# Designing a minibinder for an antibiotic biosynthesis monooxygenase

The target is an antibiotic biosynthesis monooxygenase from Actinomycetota.

Target sequence: MSKMTIVAKLTVQEGSNDAFTAAFADMLSGVEKNEPGVEMYVLSWDNKHENVAWITELYSNADALEAHGSTDHMKAFGEAIGGLLAGRPEIGRATPVAGVGIEL

Starting binder: DDDDEEDLAARAYISYLFMRIRRLIYALLENAGDPKKVKKYSKELSEGLGELFNYWMFEGGDDDDDEEFDEEEDEGYKEILKLLKKLKQ

In silico complex, binder last:
């Protein structure tokens, strides 16, 4: 089946970027150890709005995305950062059709 | 039809999460001097906020057929954000 792209925009509370990054790193450790179906998972800080995070994700298929949402490390991540947000996450869900640096 | 029942269930769930989170924040404000209650309610608050976050990441956002529900959800969350800010003061 087709791969899945997720692009998430998160607004983080002033002063919480370091705590957010630390929680993200813990979650990435779980992804790296347990989820071969996650092909890309990147945290970036917006160049214009310092408290805005972009998370870019690539999954091998829909089952890999569903499995990611059920992991203990994703649950722990939500618990760690849920109180650090300053706005509702904005989520783009898409089917990738072409790229460089990734295998589609 | 069955789609209406699923939409009602989703609205009930998000309303429940918002109510629980608001009640936990108020409990923390009222019991700031009780270390056992602070520990208990802070853990429960983190769990509730985590459930809300995971709902948005994996369950929500595909309710494109009901823009009015999204607006109600946003207003409820703005209230929660105001309460969280007050709790951190």
């Amino acid at each position: 089946m087709s791969k899945m792209t997720i692009v998430a925009k998160l607004t983080v509370q002033e002063g919480s970027n370091d705590a957010f990054t630390a929680a993200f790193a813990d979650m990435l450790s779980g992804v790296e150890k347990n989820e071969p179906g996650v092909e890309m998972y990147v945290l970036s800080w917006d160049n214009k709005h310092e408290n805005v995070a972009w998370i870019t994700e690539l999954y091998s298929n829909a089952d890999a995305l569903e499995a990611h949402g059920s992991t203990d490390h994703m649950k722990a991540f939500g618990e760690a950062i849920g109180g650090l947000l300053a706005g509702r996450p904005e989520i783009g869900r898409a089917t990738p059709v072409a790229g460089v640096g990734i295998e589609l | 039809d069955d789609d209406d029942e699923e939409d009602l269930a989703a609205r009930a769930y998000i309303s429940y999460l918002f109510m629980r989170i608001r009640r936990l924040i108020y409990a923390l404000l009222e019991n700031a001097g009780d270390p056992k209650k602070v520990k208990k309610y802070s853990k429960e608050l983190s769990e509730g906020l985590g459930e809300l976050f995971n709902y948005w990441m994996f369950e929500g956002g595909d309710d494109d057929d009901d823009e009015e529900f999204d607006e109600e959800e946003d207003e409820g969350y703005k209230e929660i954000l105001k309460l969280l800010k007050k709790l951190k003061q």

All structures and binding outcomes here are computed predictions, and none has been tested by experiment.

## The target's M74 patch and A86–R88 loop

Would M57V+F58D+Y77E mature the affinity of the starting design, our first reference? No, predicted affinity erodes sharply. In the reference, binder M57 rests on target I91, binder F58 on target L65, H68, G69 and M74, and binder Y77 on target G87 and R88. The variant cannot be placed reliably. Burying charges in place of rings is probably costly, though no single replacement can be blamed.

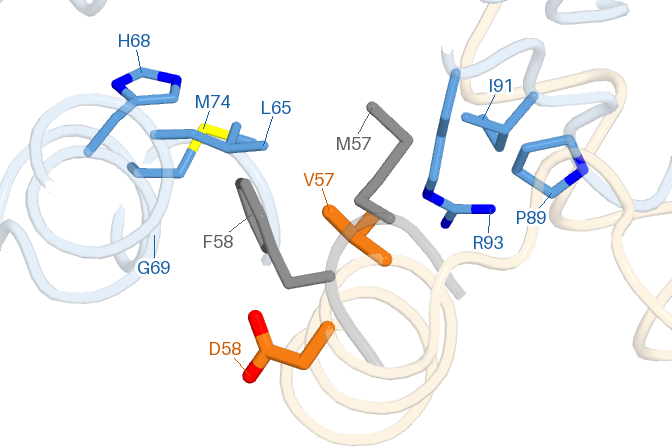
F58D and M57V, overlaid on the reference pose near target L65, H68, M74 and I91, with old side chains gray, new ones orange and target residues blue. Dashes in these pictures mark polar contacts in a single prediction; some don't hold up in repeat predictions, and the text doesn't count them.

Is the S46N+D70Y+L81H variant a stronger binder than the reference? No, it is predicted to be weaker. Binder position 46 still only grazes target E79, while binder H81 adds a hydrogen bond to target Q13. Binder Y70 lies against target R88, where the aspartate forms a salt bridge. The new contacts apparently do not pay for what is given up.

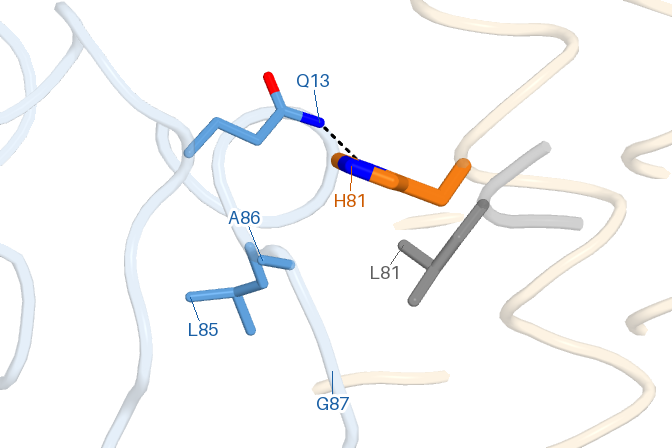
L81H beside target Q13, L85, A86 and G87.

Is E47R+N54V+L81N a help, a hindrance, or neither for binding? A hindrance, by prediction. Binder R47 removes a like-charge pairing with target E79, binder V54 stays marginal, and binder N81 hydrogen-bonds to target Q13 and the A86 backbone. These look like gains, so the contacts do not explain the loss.

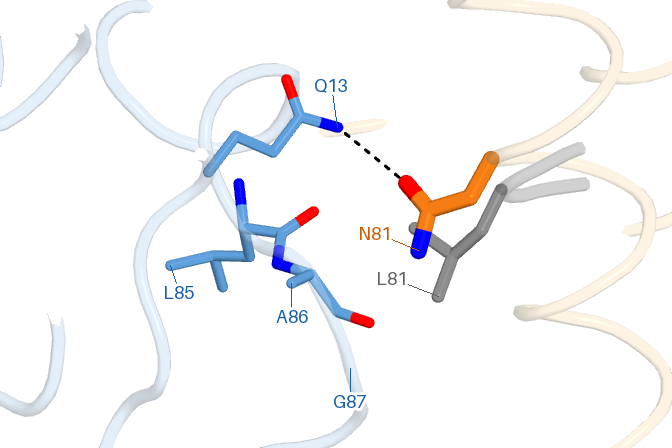
L81N with target Q13 and the L85–G87 stretch.

How does S46Q+F58M+E73L affect the thermodynamic favourability of binding? It is essentially unaffected in the prediction, and the reference stays. Binder M58 keeps target L65 and G69 but loses H68 and M74, and binder L73 gives up a salt bridge to target R88. Gains may offset this: binder Q46 hydrogen-bonds to the target's E79 backbone, and binder M57 reaches target A8 and M74.

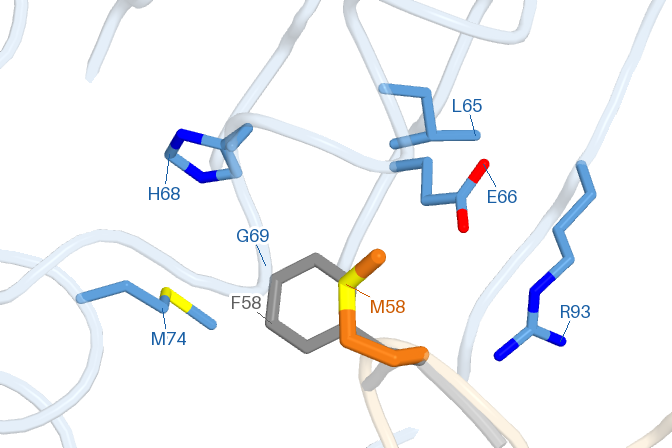
F58M among target L65, H68, G69 and M74.

## The target's helical face from L65 to G83

Would E47G+L49A+K88M count as an affinity-maturing change? No, computed affinity falls steeply. Binder A49 still meets target G82 but offers less surface, and binder M88 loses the lysine's hydrogen bonds to target Q13 and the G83 backbone. Glycine at binder position 47 removes the charge near target E79, but may also loosen the binder's second helix.

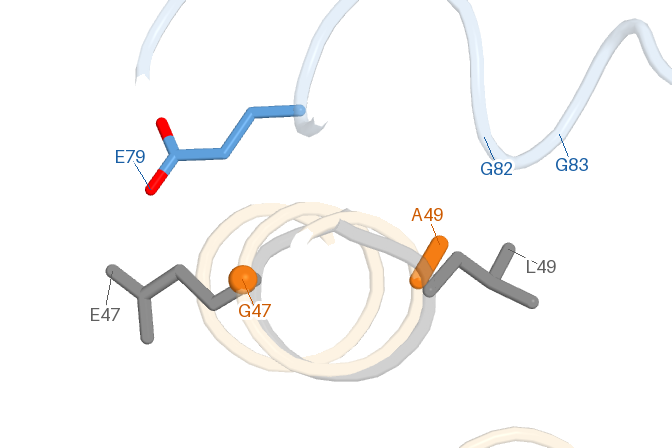
L49A and E47G opposite target E79, G82 and G83.

Does F58W+E73K+D74A bind more strongly than the reference? No, it is predicted to be far weaker, with no dependable bound arrangement. Binder E73 and D74 normally form salt bridges with target R88; alanine cannot, and lysine may repel it. Tryptophan may also be too bulky for the patch around target H68.

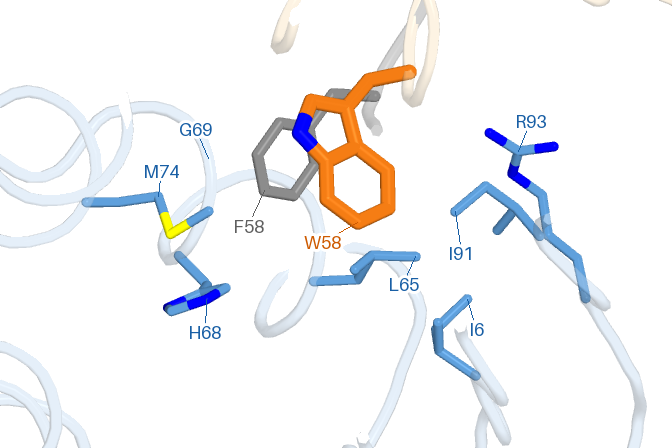
F58W, superimposed on the reference pose, with target L65, H68, G69 and M74.

What is the verdict on E47R+F53H+D62N: help, hindrance, or neither? A severe hindrance to predicted binding, leaving the binder's placement uncertain. In the reference, binder F53 sits in a hydrophobic pocket of target L10, M74, F77, G78, I81, L85 and P89, which probably suits the smaller, more polar histidine poorly. D62N also removes the charge that pairs with target R93.

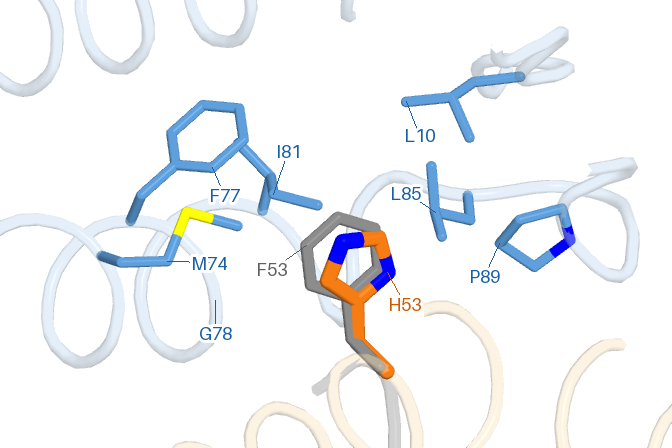
F53H, overlaid on the reference pose, among target L10, M74, F77, I81 and L85.

What does L49F+G60S+D70L do to the favourability of binding? It goes up in the prediction, and this variant becomes the reference. Binder F49 covers target G83 as well as G82; glycines leave the helix backbone exposed, which plausibly suits a flat ring. Binder L70 trades a salt bridge for packing against target R88, and binder Y77 gains contact with target L85 and A86. The gain comes although binder positions 56 and 60 lose backbone hydrogen bonds to target R93, and credit belongs to the replacements jointly.

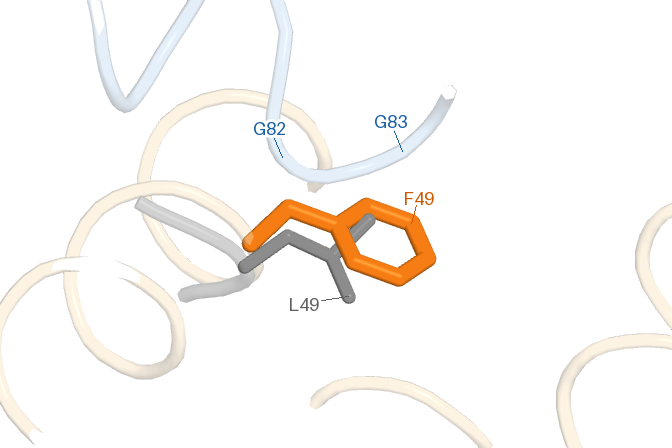
L49F against target G82 and G83.

Would S46A+F49L+L70F mature affinity? No, it erodes modelled affinity. Back as leucine, binder position 49 no longer reaches target G83, which supports a role for the ring without isolating it. Binder F70 still leans on target R88, but binder E73 loses its salt bridge there. Binder position 46 remains peripheral.

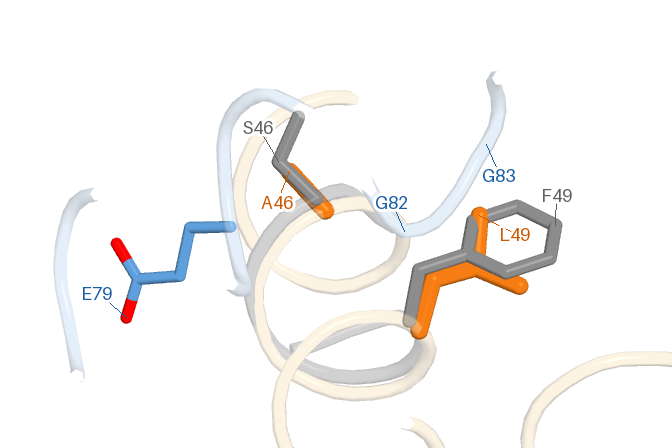
F49L and S46A near target E79, G82 and G83.

Is F49M+E73M+D74S a stronger binder than the reference? No, it is expected to be weaker. Binder M49, like leucine, covers target G82 but not G83. The hold on target R88 also thins: salt bridges from binder positions 73 and 74 give way to a serine hydrogen bond, and binder L70 loses its packing. Either site could account for the decline.

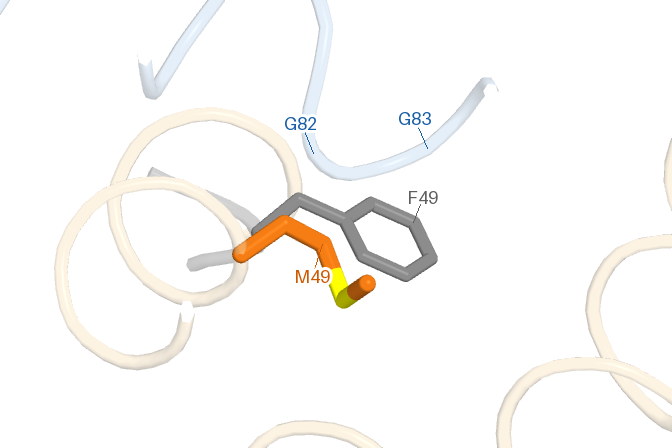
F49M beside target G82 and G83.

## The hydrophobic pocket and its surroundings

Does F53Y+L70F+Y77P help binding, hinder it, or neither? It greatly hinders predicted binding, and no trustworthy complex emerges. Binder Y53 would bring a hydroxyl into the target's nonpolar pocket. Binder P77 removes the ring lying along target L85, A86 and G87, and may distort the binder's third helix.

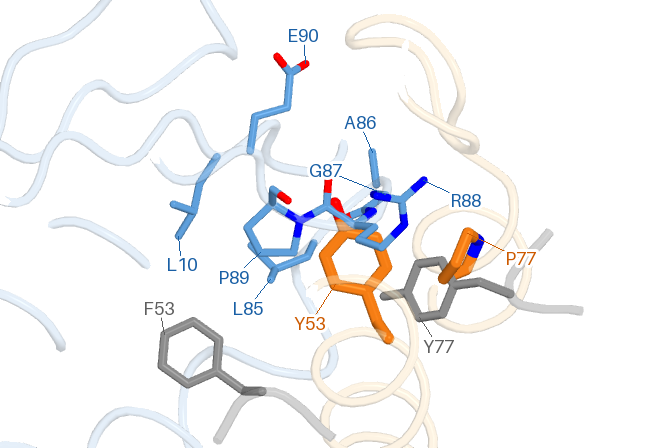
F53Y and Y77P, placed on the reference pose, with target L10 and L85–E90.

How does the favourability of binding respond to Y26R+N54H+L84Q? It is computed to rise, and this variant is carried forward as the reference. Binder H54 hydrogen-bonds to the target's G69 backbone, and binder Q84 to target Q13 and the G83 backbone, where the old side chains only brush the surface. Satisfying polar groups at the rim is a plausible reason. Binder position 26 has no lasting target contact before or after, though an indirect effect remains possible.

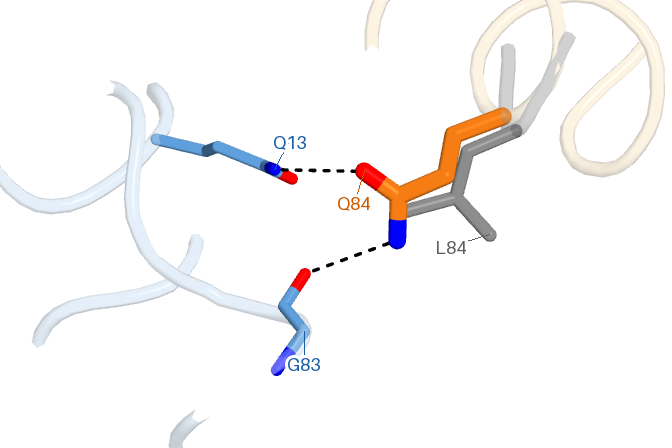
L84Q with target Q13 and G83.

Is F53Y+E73P+D74S an affinity-maturing change? No, predicted affinity drops heavily, and the bound position is unresolved. Tyrosine again faces the hydrophobic pocket, while the acids that pair with target R88 disappear. Both steps containing F53Y also put proline into the binder's third helix, so the tyrosine's own cost is unknown.

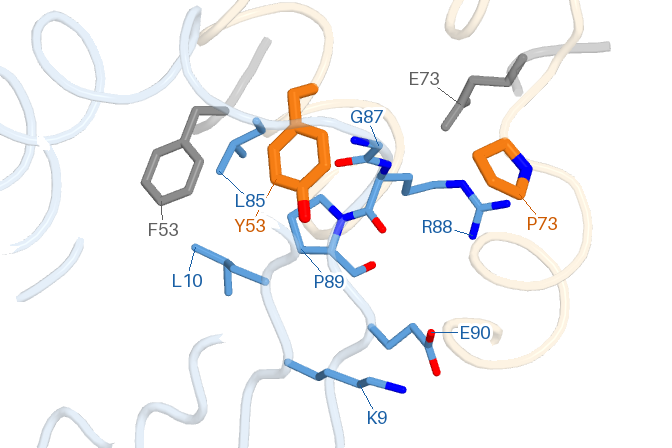
F53Y and E73P, overlaid on the reference pose, near target L10, L85, R88 and P89.

Does W56Y+E73L+K88L make a stronger binder than the reference? No, a weaker one in the model. Binder Y56 keeps target R88 and P89 and gains a backbone hydrogen bond to target R93, but no longer covers G87. Binder L73 swaps a salt bridge for packing on target R88, and binder L88 loses the hydrogen bond to target Q13. These losses may add up.

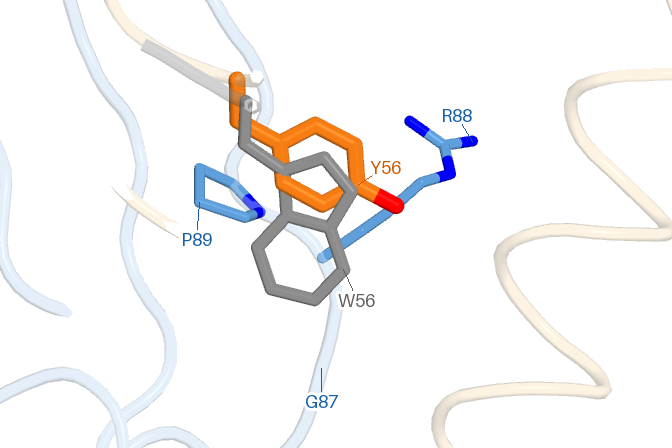
W56Y against target G87, R88 and P89.

## The binder's helices and their target-facing side

Is E6K+A27L+G48A a help, a hindrance, or neither? Neither, really: predicted binding is about the same, and the reference is kept. None of these binder positions makes a persistent target contact with either side chain, which probably explains why even a charge reversal passes unnoticed.

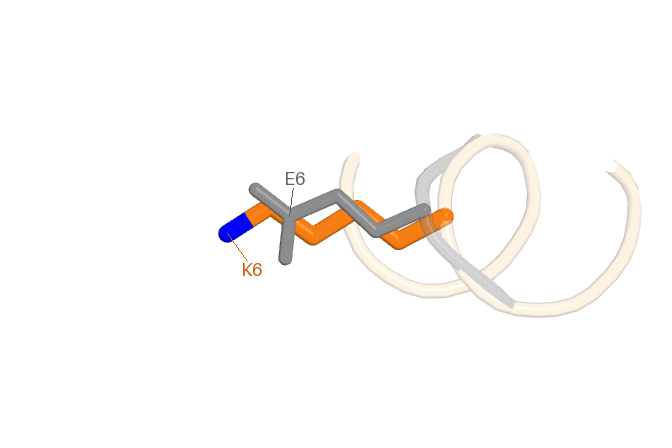
E6K on the binder, with no target residue near enough to draw.

How is the favourability of binding affected by F49L+F53W+L81F? It goes far down in the prediction. Binder W53 occupies the pocket but loses target L10, suggesting that the larger ring sits differently. Binder L49 again misses target G83, and binder F81 keeps target Q13 but loses A86. How the damage divides among them is unclear.

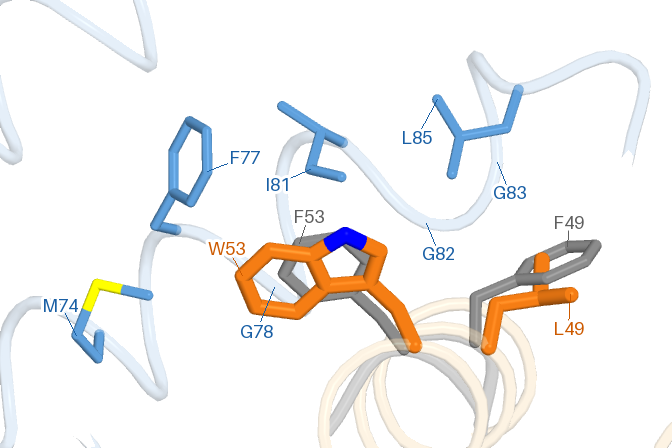
F53W and F49L with target M74, F77, I81, G82, G83 and L85.

Would F58L+L81R+Q84E be considered affinity-maturing? No, it strongly erodes expected affinity, and no credible binding geometry is found. Binder L58 lacks the ring that covers target H68, G69 and M74. Binder R81 puts a charge where leucine meets target Q13 and A86, and binder E84, unlike glutamine, cannot donate a hydrogen bond to the target's G83 backbone. Any of these may contribute.

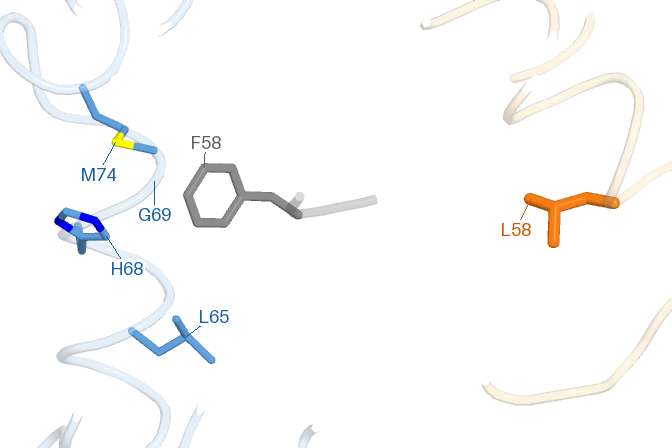
F58L, superimposed on the reference pose, beside target L65, H68, G69 and M74.

## The whole interface

The best design carries Y26R+L49F+N54H+G60S+D70L+L84Q. It is predicted to bind better than the start, with a confidently modelled interface.

Final binder: DDDDEEDLAARAYISYLFMRIRRLIRALLENAGDPKKVKKYSKELSEGFGELFHYWMFESGDDDDDEEFLEEEDEGYKEILKLQKKLKQ

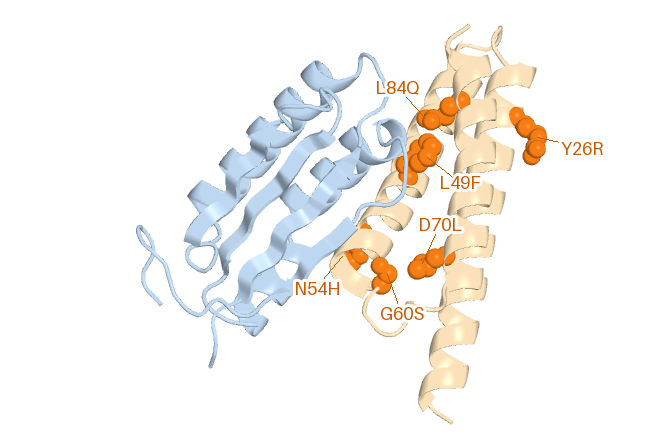
The final complex, with the target pale blue, the binder pale orange and side chains that differ from the start as orange spheres.

The predictions favor an aromatic core on the binder's second helix: F53 in the hydrophobic pocket, F49 over target G82 and G83, F58 against target H68, G69 and M74, and W56 along target G87–P89. Binder M57 adds nonpolar contact with target P89 and I91, and in the final model the backbones of binder M57 and S60 hydrogen-bond to target R93.

On the binder's third helix, they favor acidic E73 and D74 beside nonpolar L70 around target R88, with binder Y77 and L81 covering the loop near target A86. At the rim they favor hydrogen-bond donors: binder H54 for target G69, binder Q84 for target Q13 and G83, and binder K88 for target Q13.

Because every step combines replacements, these preferences are inferences. The predictions argue against exchanging binder F53 even for another aromatic, shrinking F49, putting a charge at position 58 or 77, removing E73 and D74 together, or placing proline in the third helix.